# Mutating a minibinder against a DUF952 domain-containing protein

The binder covered a mixed surface on its target, a DUF952 domain-containing protein from Pentapetalae. One helical stretch presented a leucine among small polar and acidic residues, and another ended in a pair of phenylalanines. Nearby strands and loops added aromatic, aliphatic and acidic side chains.

Target sequence: MSELVYRISTAKEWEELQSNGSSFGGDLDKSSAFIHLSKLDQVRSTLENFFLNSKEELYLLQIDAKKLGDGLVYEIVDGKNSFPHFYGPSRSFVPLPLDAVTKAEKLTLTDGRFSCSLLD

Starting design, a helical minibinder of 67 residues: LEELIRLYREGRYMEFRRKAERIVREIERRTRSRRIKKLVSMFRQAFALGQAKQAFAIFLEIMRLAQ

In silico complex, binder last:
């Protein structure tokens, strides 16, 4: 079964990914030198905990883990949960490739709840 | 506190994370507040998810409540 990981992306990041064929992500991704991703079961809580007051348009990107290959690493950061992070060879910093994105859906916020078909 | 705010504002997020984590670890160890413990968990999750702005906002809230 093909494994899926997810990125909550701003519209600007999604536009850059499409325009350039790849994206180095946002400021923290660049500062840390790896791309931060999510498991599906982390997406809703992330949106509810961190994005309810966001003024930016958001997209949920569904990403094929096979296309990320050995660069995809699950790391425990908070002592209990693992989070998917994408590295280049030898822990270099490489961009997230557009060809790994299988679906991209705009997130809509209604009555404090984000929705798109990937979350249904 | 001013040093950590400066680190974040200068875009030095990994230095901010390292120093802030030492502070929140001590607060988490001492506190009996479920609200503070939840905020500490959210702070760590925000960084794990690449959300530096949200981690900073949560850190400030932790500091405000732990005064």
């Amino acid at each position: 079964m093909s494994e899926l990981v997810y990125r909550i992306s701003t519209a600007k990041e999604w536009e850059e990914l499409q325009s350039n064929g790849s994206s180095f992500g946002g400021d923290l991704d660049k500062s840390s030198a790896f791309i931060h991703l999510s498991k599906l079961d982390q997406v809703r809580s992330t949106l509810e905990n961190f994005f309810l007051n966001s003024k930016e348009e958001l997209y949920l990107l569904q990403i094929d883990a096979k296309k990320l290959g050995d660069g995809l690493v699950y790391e425990i950061v908070d002592g209990k949960n693992s989070f998917p992070h994408f590295y280049g060879p030898s822990r270099s910093f490489v961009p997230l490739p557009l060809d790994a994105v299988t679906k991209a859906e705009k997130l809509t916020l209604t009555d404090g709840r984000f929705s798109c078909s990937l979350l249904d | 506190l001013e040093e950590l705010i400066r680190l974040y504002r200068e875009g030095r997020y990994m230095e901010f994370r390292r120093k802030a984590e030492r502070i929140v670890r001590e607060i988490e160890r001492r506190t009996r507040s479920r609200r503070i413990k939840k905020l500490v968990s959210m702070f760590r999750q925000a960084f794990a998810l690449g959300q530096a702005k949200q981690a900073f906002a949560i850190f400030l809230e932790i500091m405000r409540l732990a005064q």

All structures and effects on binding were computed, not measured. Each mutant was made from the working design, meaning the best binder up to that point, and compared with it.

## Mutant 1: Ala52Trp

Ala52Trp was predicted to bind worse than the starting design. Ala52, in the binder's fourth helix, had rested against target Leu28. With tryptophan there, the binder could not be placed reliably. The bulky indole probably did not fit a space suited to a methyl group.

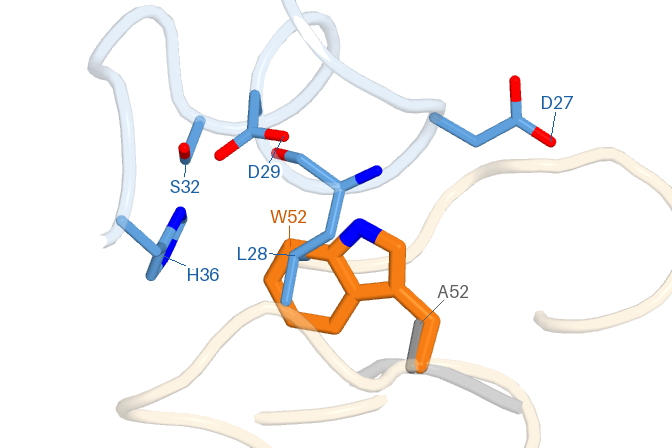
Ala52Trp is laid onto the earlier pose, with the old side chain gray, the new one orange and target residues, including Leu28, Ser32 and His36, blue. Dashes in these pictures mark polar contacts in a single prediction; a bond that most other predictions lack is treated as absent in the text.

## Mutant 2: Leu49Arg

Leu49Arg was expected to reduce affinity sharply. From the third helix, binder Leu49 had packed against target Thr46, Phe50 and Phe83, whereas the mutant had no dependable pose. A charged guanidinium group would plausibly be costly to bury among these largely nonpolar neighbors.

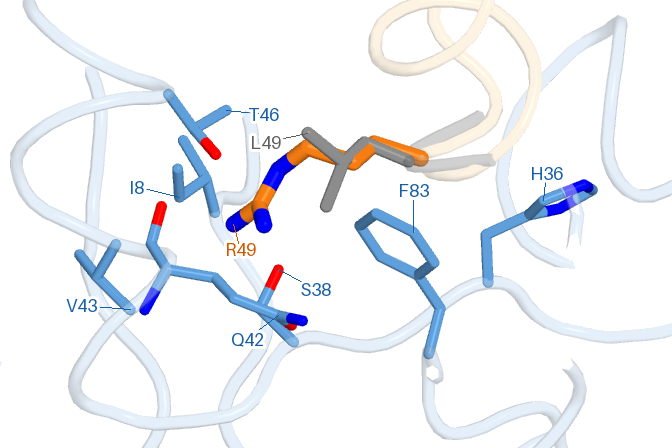
Leu49Arg is overlaid on the earlier pose, among target residues including Ile8, His36, Thr46 and Phe83.

## Mutant 3: Tyr13Asn

Weaker binding was predicted for Tyr13Asn. The tyrosine, in the binder's second helix, had lain across target Asp27, Leu28 and Ser31. The mutant's placement was uncertain, but a short, polar amide seemed unlikely to cover the surface that the ring had.

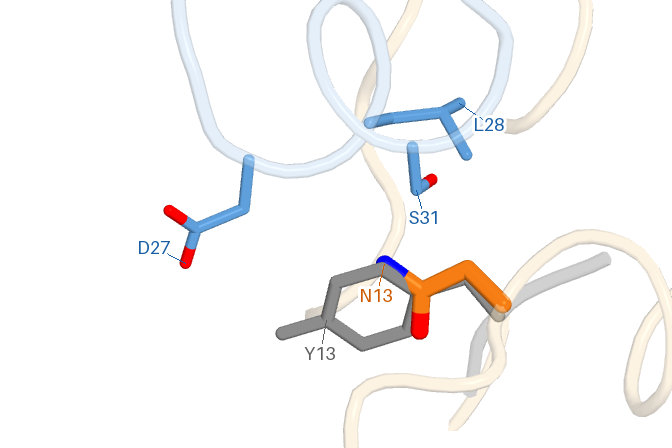
Tyr13Asn is shown beside target Asp27, Leu28 and Ser31.

## Mutant 4: Tyr13Trp

Tyr13Trp was also predicted to bind worse. No trustworthy pose showed whether the indole could take over the contacts with target Asp27, Leu28 and Ser31. Together with the asparagine result, this suggested that tyrosine's particular size and shape mattered, beyond its being aromatic.

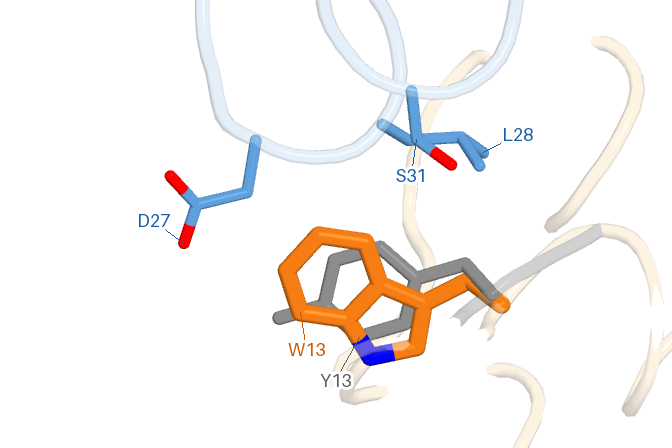
Tyr13Trp is shown with target Asp27, Leu28 and Ser31.

## Mutant 5: Met14Leu

Met14Leu left predicted affinity about the same. Met14, in the second helix, had leaned on target Ser32, while leucine only grazed Ser31 and Ser32. Close packing here apparently contributed little. The starting sequence remained the working design.

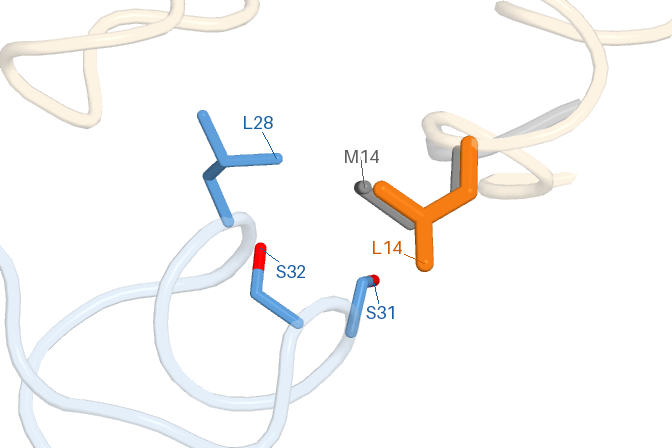
Met14Leu appears next to target Leu28, Ser31 and Ser32.

## Mutant 6: Ala48Met

Ala48Met was expected to enhance affinity, and this mutant became the working design. In the third helix, Ala48 had touched target Val77 and Phe83 and made a backbone hydrogen bond to His85. Methionine kept these interactions and added packing against target Glu75 and His85. Its long, flexible, nonpolar side chain probably helped by covering strand surface that alanine could not reach.

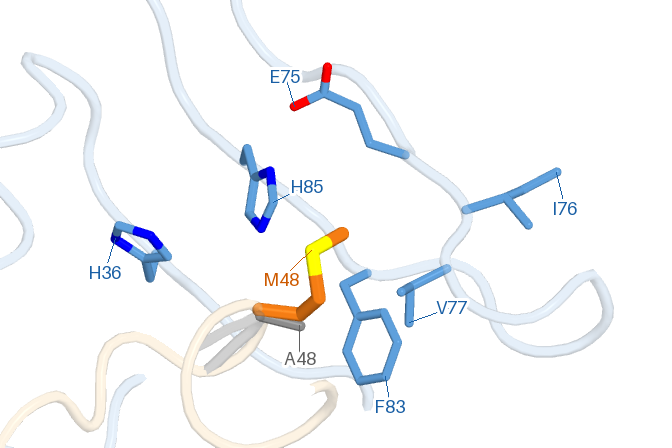
Ala48Met is shown with target residues including Glu75, Val77, Phe83 and His85.

## Mutant 7: Phe47Met

Phe47Met was predicted to bind far worse than the new working design. Binder Phe47, in the third helix, had sat against target Leu28, and the mutant gave no convincing bound arrangement. Since methionine is also hydrophobic, the loss pointed to a need for the broad, rigid ring.

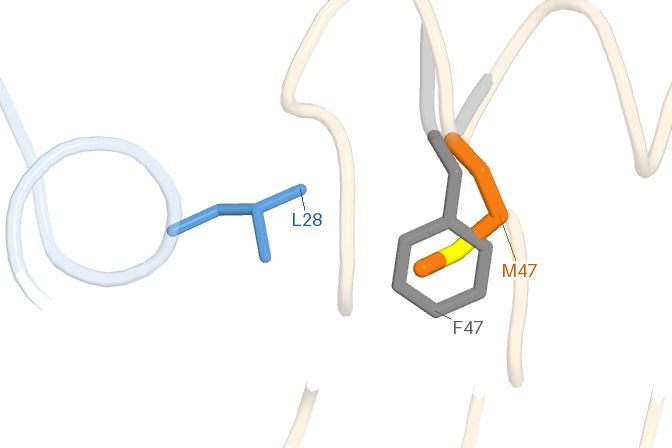
Phe47Met is shown opposite target Leu28.

## Mutant 8: Met48Gly

Met48Gly was expected to reduce affinity. Glycine left no side chain to pack against target Glu75, Val77, Phe83 and His85, and the binder's position became uncertain. Both the missing packing and glycine's tendency to loosen helices could have contributed.

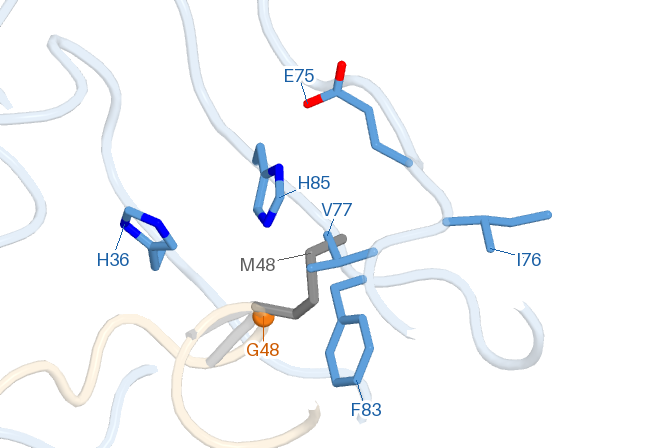
Met48Gly is drawn with target residues including Glu75, Val77, Phe83 and His85.

## Mutant 9: Met48Ser

For Met48Ser, much worse binding was predicted. No reliable complex emerged. Serine was probably too short to reproduce methionine's packing, and its hydroxyl would be a poor partner for target Val77 and Phe83, which might explain a larger penalty than glycine's.

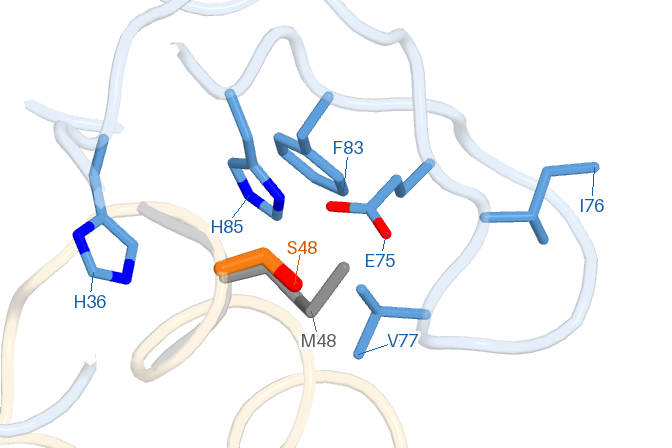
Met48Ser appears near target Val77, Phe83, His85 and their neighbors.

## Mutant 10: Met48Gln

Met48Gln was likewise expected to reduce affinity greatly. Glutamine has roughly the reach that let methionine span target Glu75, Val77, Phe83 and His85, yet the mutant could not be positioned with confidence. The patch thus appeared to need nonpolar character as well as length. Met48 was retained.

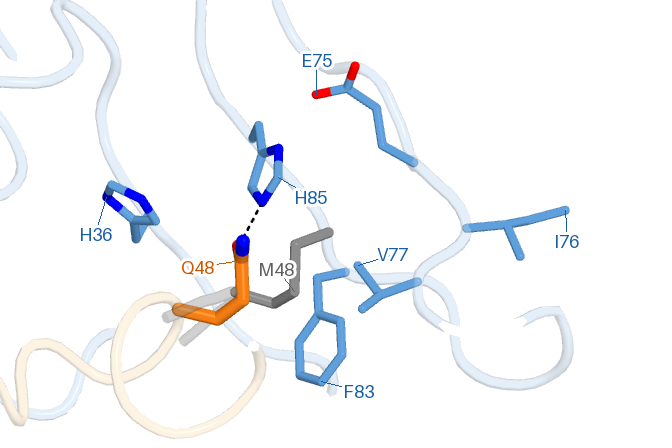
Met48Gln is shown among target residues including Glu75, Val77, Phe83 and His85.

## Mutant 11: Ser41Asn

The Ser41Asn mutant was predicted to bind worse. Neither residue at this third-helix position made a consistent contact with the target, but the binder shifted, and its Ile58 lost contact with target Phe50. The effect seemed indirect, perhaps reflecting asparagine's poor fit in helices, and the contacts did not establish a cause.

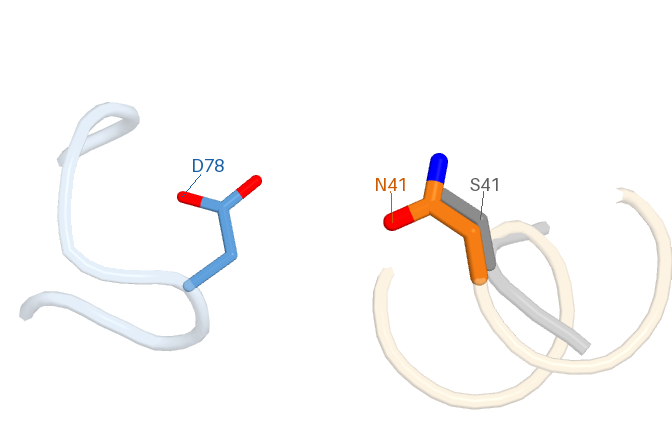
Ser41Asn is drawn with target Asp78.

## Mutant 12: Gln51Met

Better binding was predicted for Gln51Met, which joined Met48 in the working design. Gln51, in the loop between the third and fourth helices, had packed only against target Phe51. Methionine reached target Thr46 and Phe50 as well. Exchanging an amide for a thioether plausibly suited this aromatic, water-repelling patch.

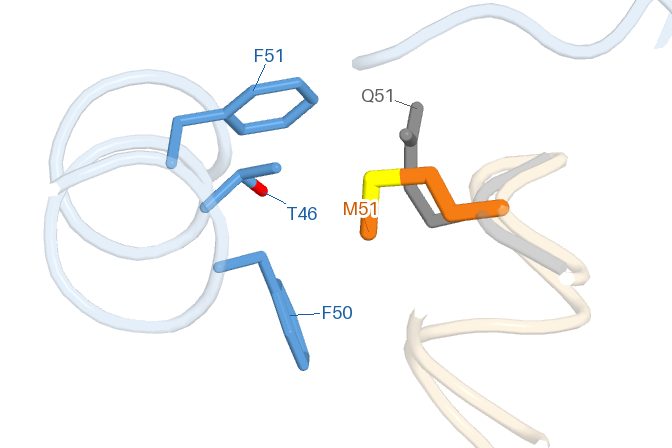
Gln51Met is shown with target Thr46, Phe50 and Phe51.

## Mutant 13: Phe47Met

Repeated with Met51 present, Phe47Met was again expected to reduce affinity severely. In this working design, Phe47 had both packed against target Leu28 and made a backbone hydrogen bond to target His36. The mutant had no credible pose, so the change in the loop evidently did not compensate for losing the ring.

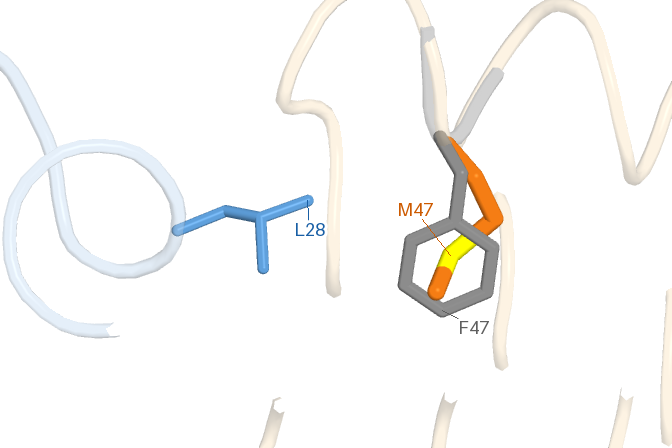
Phe47Met appears beside target Leu28.

## Mutant 14: Met14Glu

Met14Glu was predicted to bind worse. Glutamate lay against target Ser32 just as methionine had, so no lost contact explained the result. Because leucine had been tolerated, the charge was a likely cause, through either partial burial or repulsion from Asp27 on the same target helix.

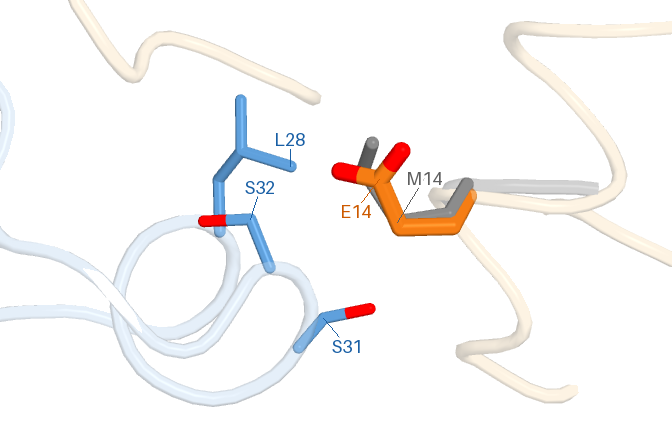
Met14Glu is shown near target Leu28, Ser31 and Ser32.

## Mutant 15: Met51Tyr

Met51Tyr was expected to enhance affinity and was carried forward. At this loop position, tyrosine kept methionine's packing against target Thr46 and Phe51 but gave up Phe50. The gain therefore did not come from touching more residues. A flat, rigid ring may simply have matched the remaining surface better than a flexible chain.

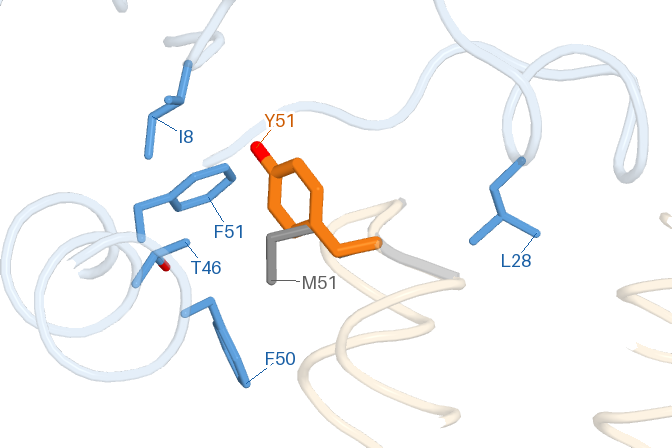
Met51Tyr is drawn with target Ile8, Leu28, Thr46, Phe50 and Phe51.

## Mutant 16: Met42His

With Met42His, the design was predicted to bind worse. Met42, in the third helix, had packed against target Asn49 and Phe50, and histidine retained only Phe50. The stiffer, more polar imidazole probably followed this surface less well than methionine.

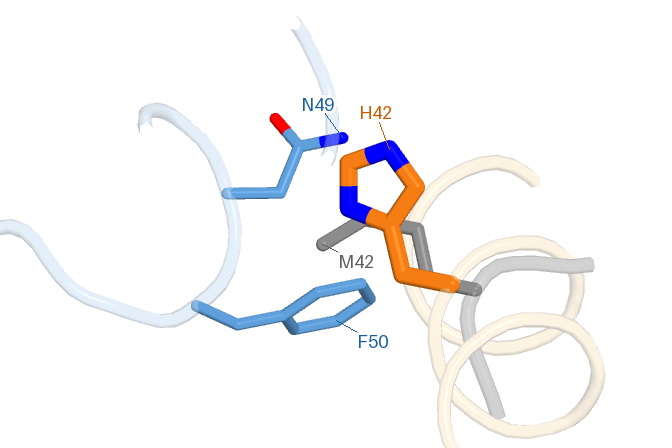
Met42His is shown beside target Asn49 and Phe50.

## Mutant 17: Phe47Met

In the design carrying Tyr51, Phe47Met was once more predicted to bind far worse. This time a pose could be interpreted: methionine still touched target Leu28, but the backbone hydrogen bond to target His36 was absent. Besides supplying its own packing, the ring may have held the binder's backbone in position.

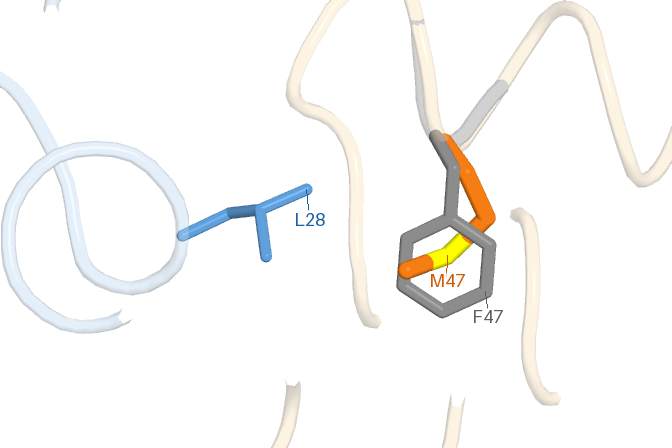
Phe47Met is drawn with target Leu28.

## Mutant 18: Met42Arg

Reduced affinity was expected for Met42Arg. Arginine preserved the packing against both target Asn49 and Phe50, so the contacts alone gave no explanation. Taken with histidine, it suggested that the surface around Phe50 preferred a nonpolar partner at this position.

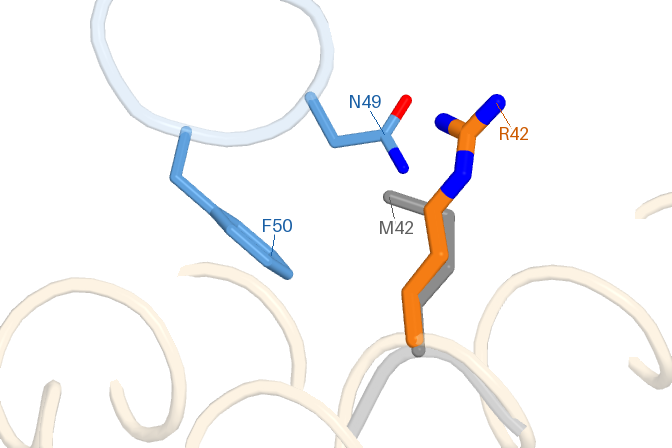
Met42Arg appears with target Asn49 and Phe50.

## Mutant 19: Ile58Thr

Ile58Thr was predicted to bind better and was kept. Ile58, in the fourth helix, had packed against target Phe50, which threonine only brushed. That diminished contact did not account for the gain, although a smaller side chain might have let neighboring residues settle more favorably.

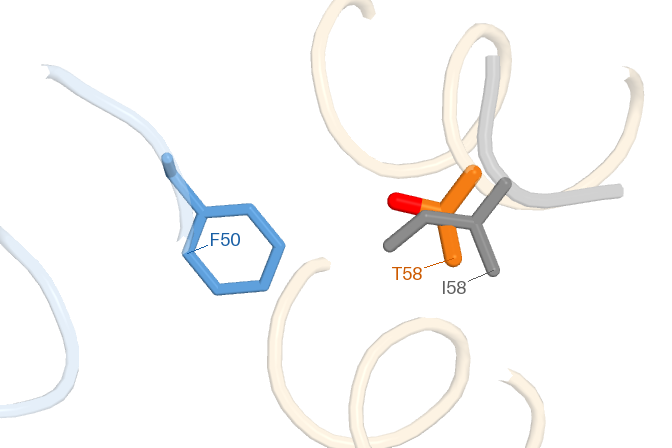
Ile58Thr is shown next to target Phe50.

## Final design: Ala48Met, Gln51Tyr and Ile58Thr

Mutant 19 was the best design overall and was predicted to bind far better than the start. It combined Ala48Met, Gln51Tyr (reached by way of methionine) and Ile58Thr.

Final sequence: LEELIRLYREGRYMEFRRKAERIVREIERRTRSRRIKKLVSMFRQAFMLGYAKQAFATFLEIMRLAQ

Its interface was modelled with confidence. Binder Tyr51 formed a hydrogen bond to the backbone of target Ile8, and binder Arg44, which had initially just packed against target Asp78, formed a salt bridge with it. Binder Gln54 rested against target Phe50 and Phe51 without its original hydrogen bond, while binder Leu49 contacted target Thr46 and Phe83 but no longer Phe50. The separate contributions of these differences were not tested.

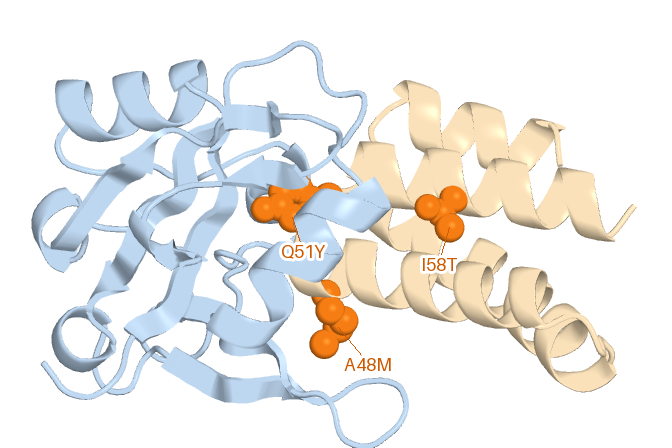
The whole final complex is shown with the target pale blue, the binder pale orange and the side chains that differ from the start as orange spheres.

## What this target wanted from a binder

The predictions favored an interface centered on the binder's third helix and the loop after it. Position 47 called for phenylalanine against target Leu28, and position 48 for a long, nonpolar side chain such as methionine over target Val77, Phe83 and His85. Leucine suited position 49, beside target Thr46 and Phe83. At position 51, facing target Thr46 and Phe51, tyrosine was preferred to methionine, and methionine to glutamine.

Around this center, the predictions favored tyrosine at 13, methionine or leucine at 14, serine over asparagine at 41, methionine at 42, a small alanine at 52 and threonine over isoleucine at 58.

The changes most worth avoiding, judged by predicted binding, were methionine at 47, polar side chains at 48 and arginine at 49. Smaller but clear penalties came with asparagine or tryptophan at 13, glutamate at 14, histidine or arginine at 42, glycine at 48 and a bulky tryptophan at 52.